The target was an adaptin-like N-terminal domain-containing protein of the clathrin/coatomer adaptor family from Brassica, possibly a single domain of the full protein. Its site was a largely helical surface of aromatic and aliphatic side chains, interspersed with charged ones. All structures and binding outcomes described here came from computation, and none was measured.

Target sequence: MASPGFTDVFAALVSVINAKFPEVAELLLKRIVSLMTSQVAEEIIALEIVSVLLETPTDDSVEVAVGFVTECGAMLQEKDCMVNYYF

Starting binder, a 90-residue minibinder: DKEAKKLLKKGYKVNRKIKRAEANEDEGSEEELEELREEQIEISVDLIEYLFREGDADDLMEVADAFKNSDDLYDAQGALMRIVRRRLAQ

Here is the predicted structure of the unmutated complex.
Amino acid sequence: MASPGFTDVFAALVSVINAKFPEVAELLLKRIVSLMTSQVAEEIIALEIVSVLLETPTDDSVEVAVGFVTECGAMLQEKDCMVNYYF
Amino acid sequence: DKEAKKLLKKGYKVNRKIKRAEANEDEGSEEELEELREEQIEISVDLIEYLFREGDADDLMEVADAFKNSDDLYDAQGALMRIVRRRLAQ
């Protein structure tokens, strides 16, 4: 059995929470996006979490990964809209 | 630290209020329980966020096991608070 790292364990935790208490998982993912926006967590952490979820795919972890990517993508798209607006 | 102690105090307070409201069983209790459930969700996320920033992989594995084995959020939050309290004692 491989020894999981911190990010792998967090991704597994999110998956377990989503399976039992989806309301908690939903808020937790929004909190992580907020931490990235406020510079408490860097965007590279989001990529690591997504990578880990997709690396050990289950129905739950894939669903969580897609939802998290959607939240992160909305944040990144707002930044891109400002750049694209006057070209 | 100060943040963890504040979160634990909030969790104990909510748990006490939930048990009191459950014993009451009137219409006001039902509305109060809905509000307390929302607080319960927020406190659980705050505690997990704290462990994300300050904890280690062993803490998170223990939280995951607790959530997997719990029948409701009250029990899962109780386990989460015990993990955070143990970390403070170290």

In the starting model, binder helix 2 lay against target Val24, Leu27, Leu28 and Arg31, with binder Phe52 reaching target Phe6 and Phe10. Helix 3 ran along target Phe6, Val9, Phe10, Leu13 and Ile17, and helix 4 met target Phe21. Every edit was made in the binder, and each mutant was built on the running best, initially this design.

Changing glutamate 49 to tyrosine, glycine 55 to tyrosine and leucine 73 to valine was predicted to impair recognition of the target. In helix 2, Tyr49 still lay against target Arg31 and Leu35 but could not form the glutamate's salt bridge. Tyr55, in a loop, gained packing on target Phe6, while the shorter Val73 in helix 4 kept target Phe21 and lost Val24. No single edit could be held responsible.

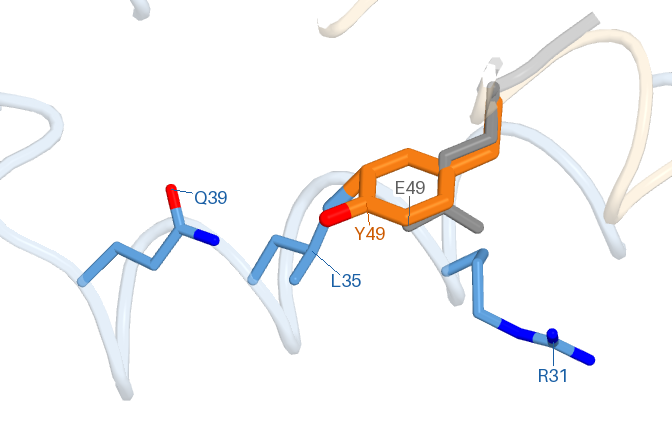
Glutamate 49 to tyrosine beside target Arg31, Leu35 and Gln39, with the old side chain gray, the new one orange and target residues blue. The close-ups each come from a single predicted structure, whose polar contacts are dashed; the discussion ignores those that don't recur across predictions.

Glutamate 49 to alanine, on its own, appeared inconsequential for predicted binding. Alanine gave up the salt bridge to target Arg31 and only grazed the surrounding side chains. The ion pair evidently added little, perhaps because water competed for both charges.

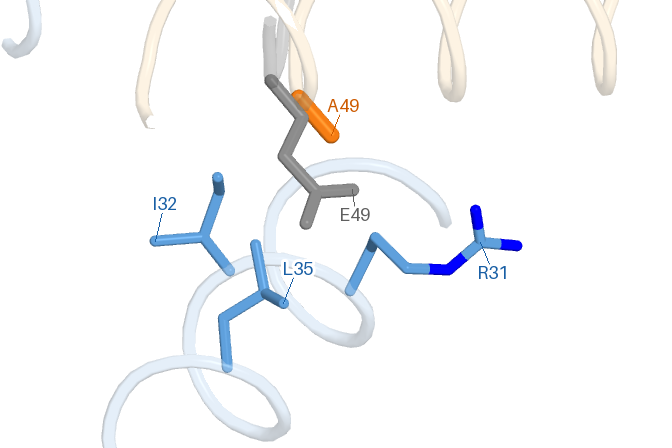
Glutamate 49 to alanine, with target Arg31, Ile32 and Leu35.

For the mutant combining leucine 51 to valine with leucine 60 to phenylalanine, computed binding strength seemed lower than for the running best. Val51 lost a marginal contact with target Phe6. In helix 3, Phe60 added target Val9 to the leucine's partners, Phe6 and Phe10, but binder Phe52 left target Ile45. The larger ring may have crowded this patch, although it was not tested alone.

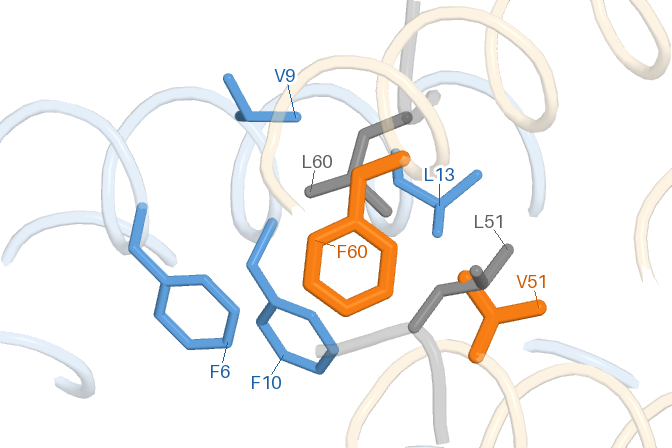
Leucine 60 to phenylalanine and leucine 51 to valine, with target Phe6, Val9, Phe10 and Leu13.

Grafting alanine 57 to glycine, leucine 60 to valine and alanine 64 to glutamate onto the running best loosened its modelled grip. The pose shifted, carrying these helix 3 positions from target Phe6, Phe10 and Leu13 toward Ile17, Phe21, Val24 and Leu28. A charge facing target Leu13 or a flexible glycine in the helix could each have disfavored the original arrangement.

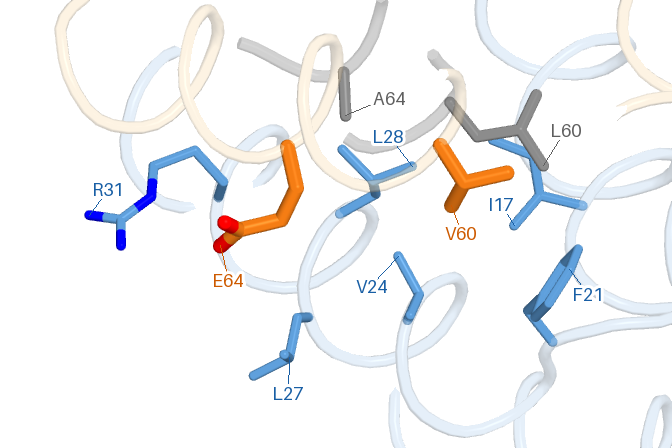
Leucine 60 to valine and alanine 64 to glutamate, with the old binder laid onto the new pose and target Ile17, Phe21, Val24, Leu27, Leu28 and Arg31 drawn.

With glutamate 49 changed to leucine, recognition was expected to continue essentially unaltered. Leucine packed against target Leu28 and Arg31, replacing the salt bridge with nonpolar contact. As with alanine, the position seemed not to need its charge.

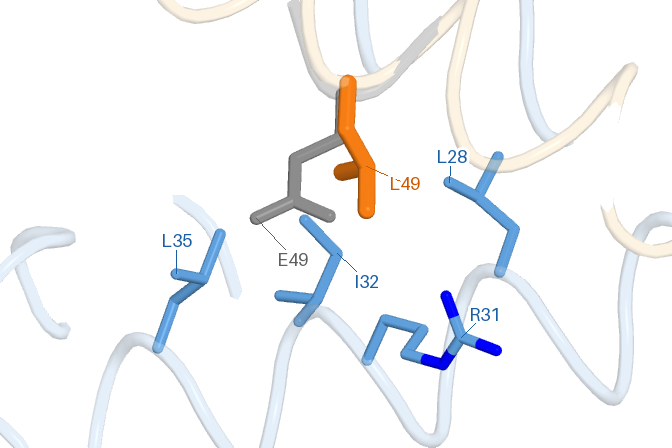
Glutamate 49 to leucine, with target Leu28, Arg31, Ile32 and Leu35.

Arginine 20 to lysine together with methionine 61 to alanine appeared beneficial to predicted binding, and this mutant became the running best. Position 20, in helix 1, made no steady target contact with either side chain. Met61 in helix 3 had rested on target Val9, which alanine only brushed, and binder Ala76 now met target Phe21. Trimming the methionine may have let the helices settle differently, but the two edits were not separated.

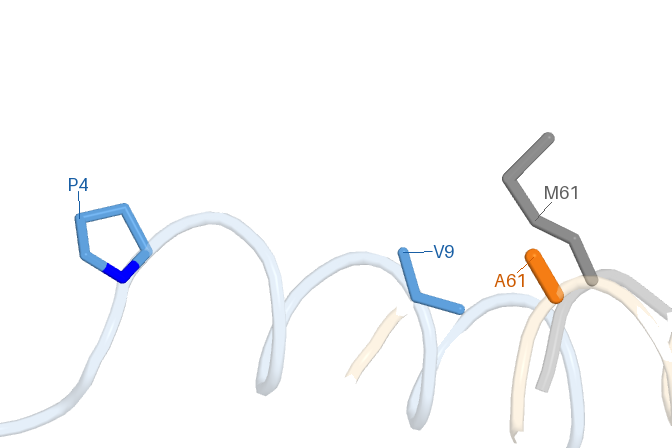
Methionine 61 to alanine, with target Pro4 and Val9.

The valine 63 to alanine mutant seemed level with the running best in computed binding strength. The smaller helix 3 side chain still reached target Leu13, suggesting that a methyl group sufficed. Elsewhere, binder Arg37 gained a salt bridge to target Glu23, and binder Ala76 left target Phe21.

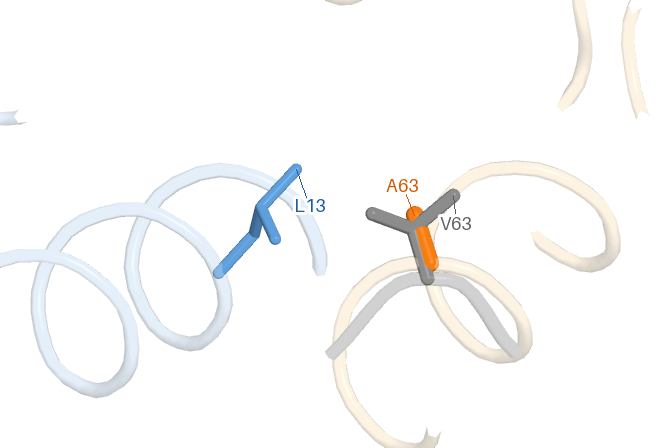
Valine 63 to alanine, with target Leu13.

Grafting leucine 60 to valine alone onto the running best improved its modelled grip, and the edit was carried forward. Leucine had packed on target Phe6 and Phe10, whereas valine also engaged Val9 and Leu13. Binder Ile48 gained target Phe10 as well, although binder Phe52 left target Ile45. The compact, branched side chain probably let this hydrophobic patch sit closer. The earlier setback involving valine here thus pointed to the accompanying edits or the different background.

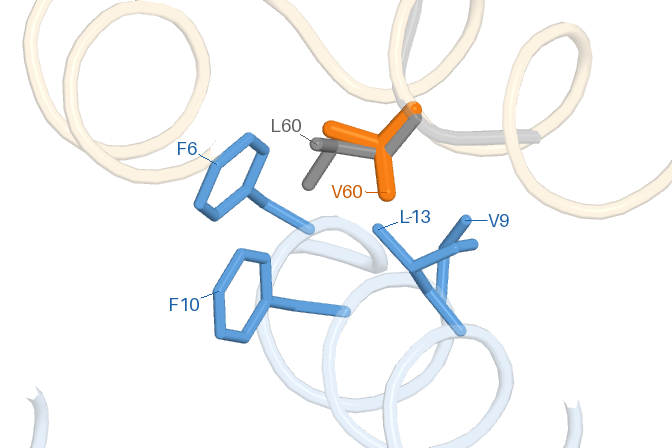
Leucine 60 to valine, with target Phe6, Val9, Phe10 and Leu13.

When lysine 68 was changed to proline, predicted recognition deteriorated sharply. Lys68, late in helix 3, had been linked to target Lys20 by a backbone hydrogen bond. The mutant could not be placed reliably on the target, so its contacts were unknown. Proline lacks an amide hydrogen and restricts the backbone, and it plausibly distorted this end of the helix.

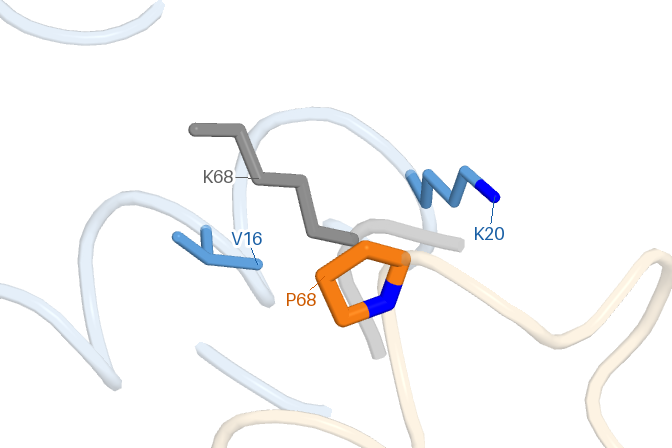
Lysine 68 to proline, with target Val16 and Lys20.

Valine 60 to leucine with serine 70 to alanine appeared detrimental to computed binding. The restored leucine lost target Val9 and Leu13, and binder Ile48 lost target Phe10. In the loop after helix 3, Ala70 preserved the backbone hydrogen bond to target Lys20. Given the preceding result for valine alone, its reversal was the likelier cause.

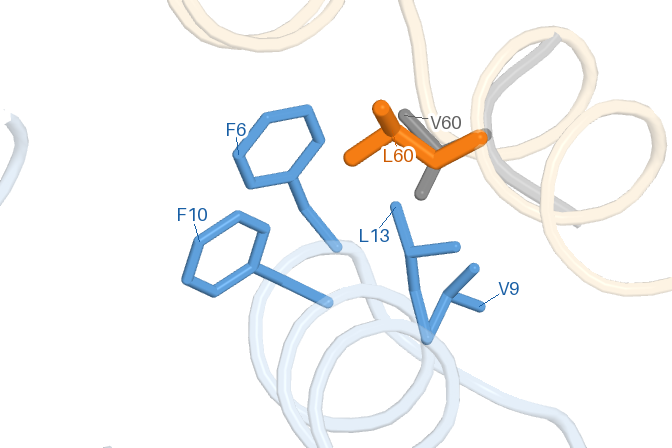
Valine 60 to leucine, with target Phe6, Val9, Phe10 and Leu13.

With leucine 51 to glutamate, alanine 64 to asparagine and phenylalanine 67 to leucine, predicted binding strength fell below that of the running best. Position 51 remained marginal to target Phe6, while Asn64 set a polar amide against target Leu13. In helix 3, Leu67 kept target Ile17, traded Phe21 for Leu13 and Val16, and gained a backbone hydrogen bond to target Lys20. The cost of shielding the amide from water was one possible explanation.

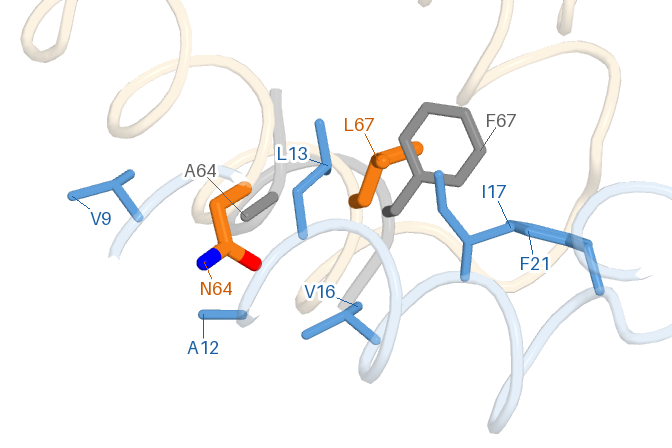
Phenylalanine 67 to leucine and alanine 64 to asparagine, with target Val9, Ala12, Leu13, Val16, Ile17 and Phe21.

Adding alanine 4 to proline, asparagine 24 to glutamate and glutamate 34 to alanine tightened the modelled grip, and all three were retained in the running best. These positions, in helix 1, a loop and helix 2 respectively, had no steady target contact before or after. The only new interaction, binder Lys2 approaching the like-charged target Arg31, would ordinarily be repulsive. The contacts did not explain the gain.

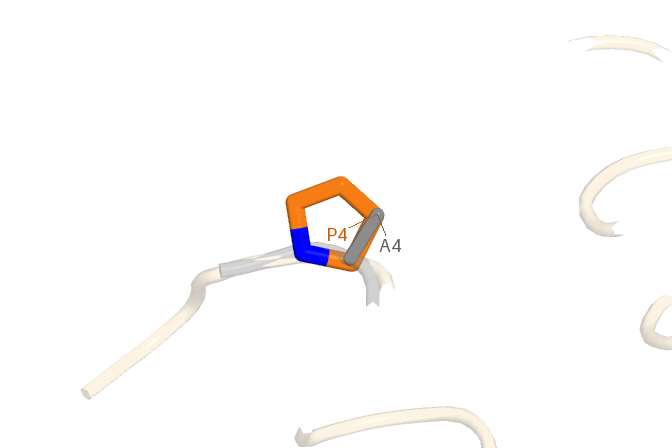
Alanine 4 to proline, with no target residue near enough to be drawn.

Changing phenylalanine 52 to methionine was expected to weaken recognition. From helix 2, the ring had spanned target Phe6, Phe10, Leu35, Ala41 and Ile45, and methionine lost Phe6 and Ala41. Hydrophobicity alone seemed insufficient, probably because a slim, flexible chain filled this pocket less well than a broad ring.

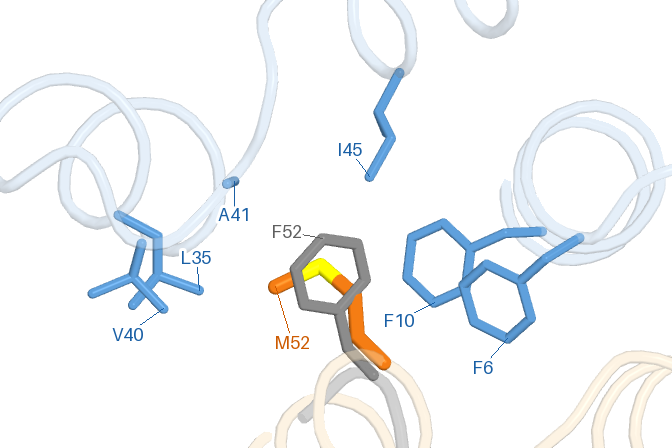
Phenylalanine 52 to methionine, with target Phe6, Phe10, Leu35, Val40, Ala41 and Ile45.

The combination of valine 63 to isoleucine, alanine 64 to methionine and lysine 68 to tyrosine appeared severely detrimental to predicted binding. No dependable model of the complex emerged. Val63 and Ala64 had both lain against target Leu13, and Lys68 beside target Lys20, so the added bulk may have held helix 3 away from the surface.

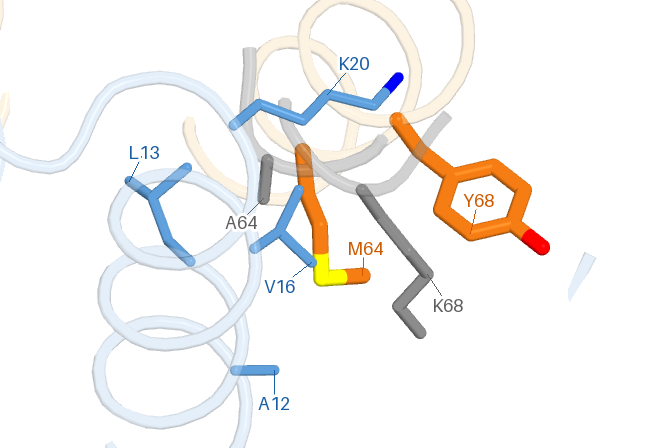
Alanine 64 to methionine and lysine 68 to tyrosine, with target Ala12, Leu13, Val16 and Lys20.

For glutamate 42 to proline, phenylalanine 52 to tyrosine and valine 63 to isoleucine together, computed binding strength roughly matched the running best. Position 42 in helix 2 still only skimmed target Leu27. Tyr52 kept its ring against target Phe6, Phe10 and Ala41 while losing Leu35 and Ile45. Ile63 stayed on target Leu13, which suggested that the preceding collapse owed more to positions 64 or 68.

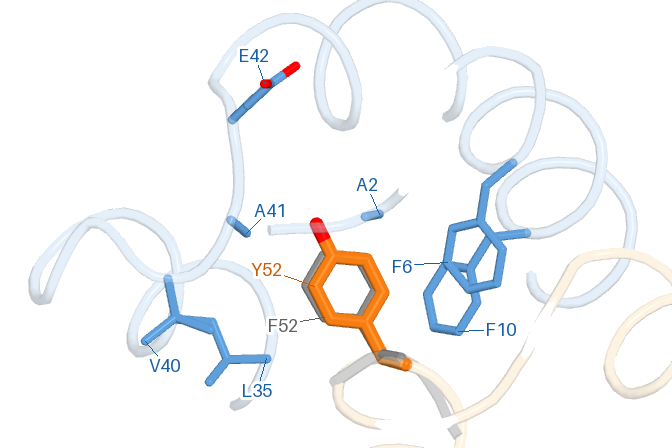
Phenylalanine 52 to tyrosine, with target Ala2, Phe6, Phe10, Leu35, Val40, Ala41 and Glu42.

Grafting alanine 61 to glutamate and phenylalanine 67 to serine onto the running best left its modelled grip about unchanged. Glu61, like alanine, scarcely met target Val9. Ser67 surrendered the ring's packing on target Ile17 and Phe21, leaving only glancing contacts. That packing seemed dispensable, unless the glutamate compensated in a way the contacts did not show.

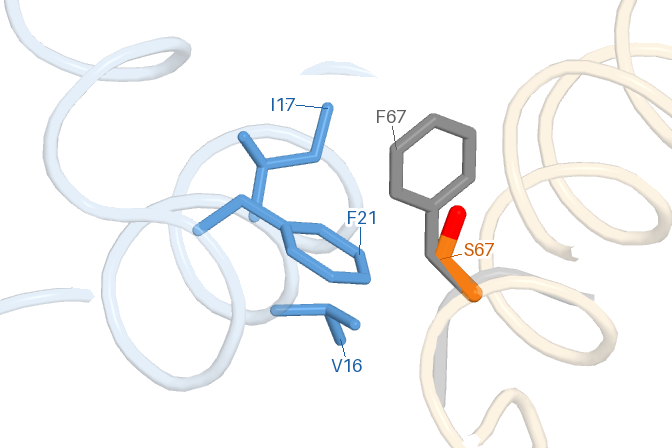
Phenylalanine 67 to serine, with target Val16, Ile17 and Phe21.

With phenylalanine 52 changed to glycine and lysine 68 to arginine, predicted recognition declined. Glycine largely vacated the pocket, merely brushing target Phe6 and Phe10, and binder Arg53 left target Val40. Arg68 kept the backbone hydrogen bond to target Lys20 and added packing on Val16. The missing ring was the more probable cause, in line with the methionine mutant.

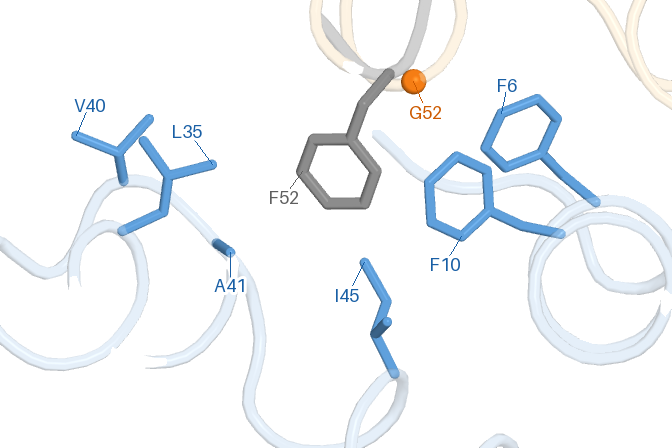
Phenylalanine 52 to glycine, with target Phe6, Phe10, Leu35, Val40, Ala41 and Ile45.

Aspartate 46 to isoleucine, phenylalanine 52 to glutamate and leucine 73 to glutamine jointly appeared highly detrimental to computed binding. Ile46 in helix 2 forfeited a salt bridge to target Arg31, and Glu52 retained only target Phe10 and Ile45. Gln73 still met target Phe21 and Val24, now with a polar side chain. A charge in the nonpolar pocket was probably costly, though any of the edits could have contributed.

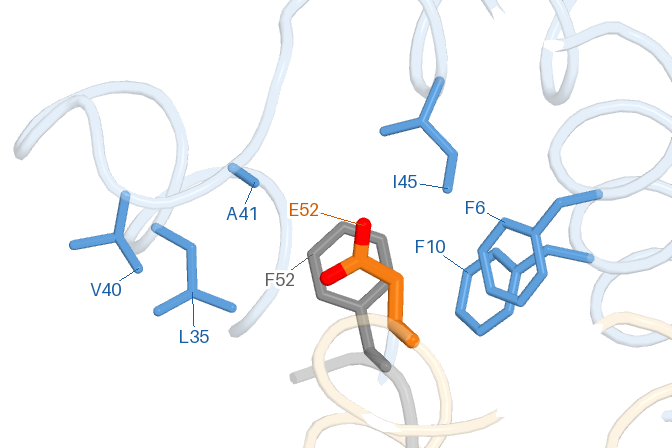
Phenylalanine 52 to glutamate, with target Phe6, Phe10, Leu35, Val40, Ala41 and Ile45.

Predicted binding strength for the mutant carrying glutamate 42 to aspartate and valine 60 to proline seemed far lower than for the running best. Position 42 remained peripheral, near target Leu27 and now Arg31. Pro60 kept target Val9 but lost Phe6, Phe10 and Leu13, and binder Ile48 also left target Phe10. Proline probably disturbed helix 3 while removing much of this position's packing.

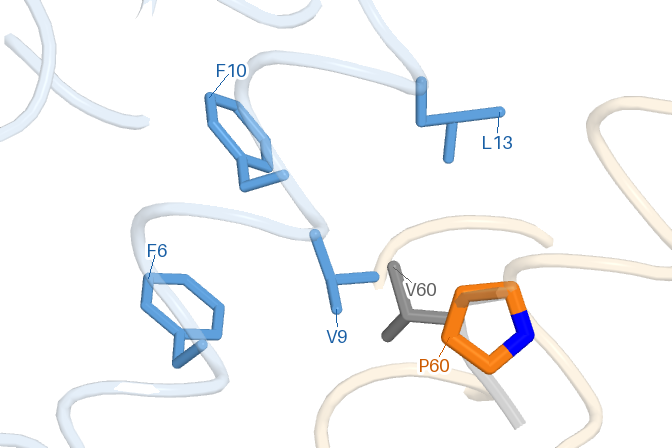
Valine 60 to proline, with target Phe6, Val9, Phe10 and Leu13.

The best design overall carried alanine 4 to proline, arginine 20 to lysine, asparagine 24 to glutamate, glutamate 34 to alanine, leucine 60 to valine and methionine 61 to alanine. It was predicted to bind far better than the starting design, and its interface was modelled with confidence.

Final binder: DKEPKKLLKKGYKVNRKIKKAEAEEDEGSEEELAELREEQIEISVDLIEYLFREGDADDVAEVADAFKNSDDLYDAQGALMRIVRRRLAQ

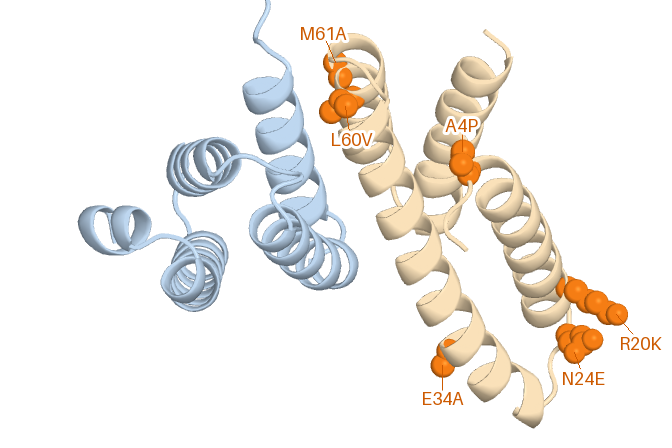
The whole final complex, with the target pale blue, the binder pale orange and side chains that differ from the start shown as orange spheres.

Against this target, the predictions favored closely fitted hydrophobic packing around target Phe6 and Phe10. Binder position 52 was best served by an aromatic ring extending toward target Leu35, Ala41 and Ile45, with tyrosine tolerated in combination. Position 60 favored compact valine over leucine, reaching target Val9 and Leu13 as well. Beside target Leu13, binder position 63 accepted small or branched aliphatic side chains, whereas every mutant replacing Ala64 fared worse, always alongside other edits. Binder Ile41, Val45 and Ile48 covered the target's Val24, Leu27 and Leu28 but were never varied.

The models also retained binder Leu73 against target Phe21 and Val24, the salt bridge from binder Asp46 to target Arg31, and backbone hydrogen bonds from binder positions 68 and 70 to target Lys20, although their separate contributions were not established. The charge of binder Glu49 and, less certainly, the ring of binder Phe67 appeared optional. The predictions argued against proline at binder positions 60 and 68, against losing the ring at 52 and, more tentatively, against bulky or polar side chains at 64.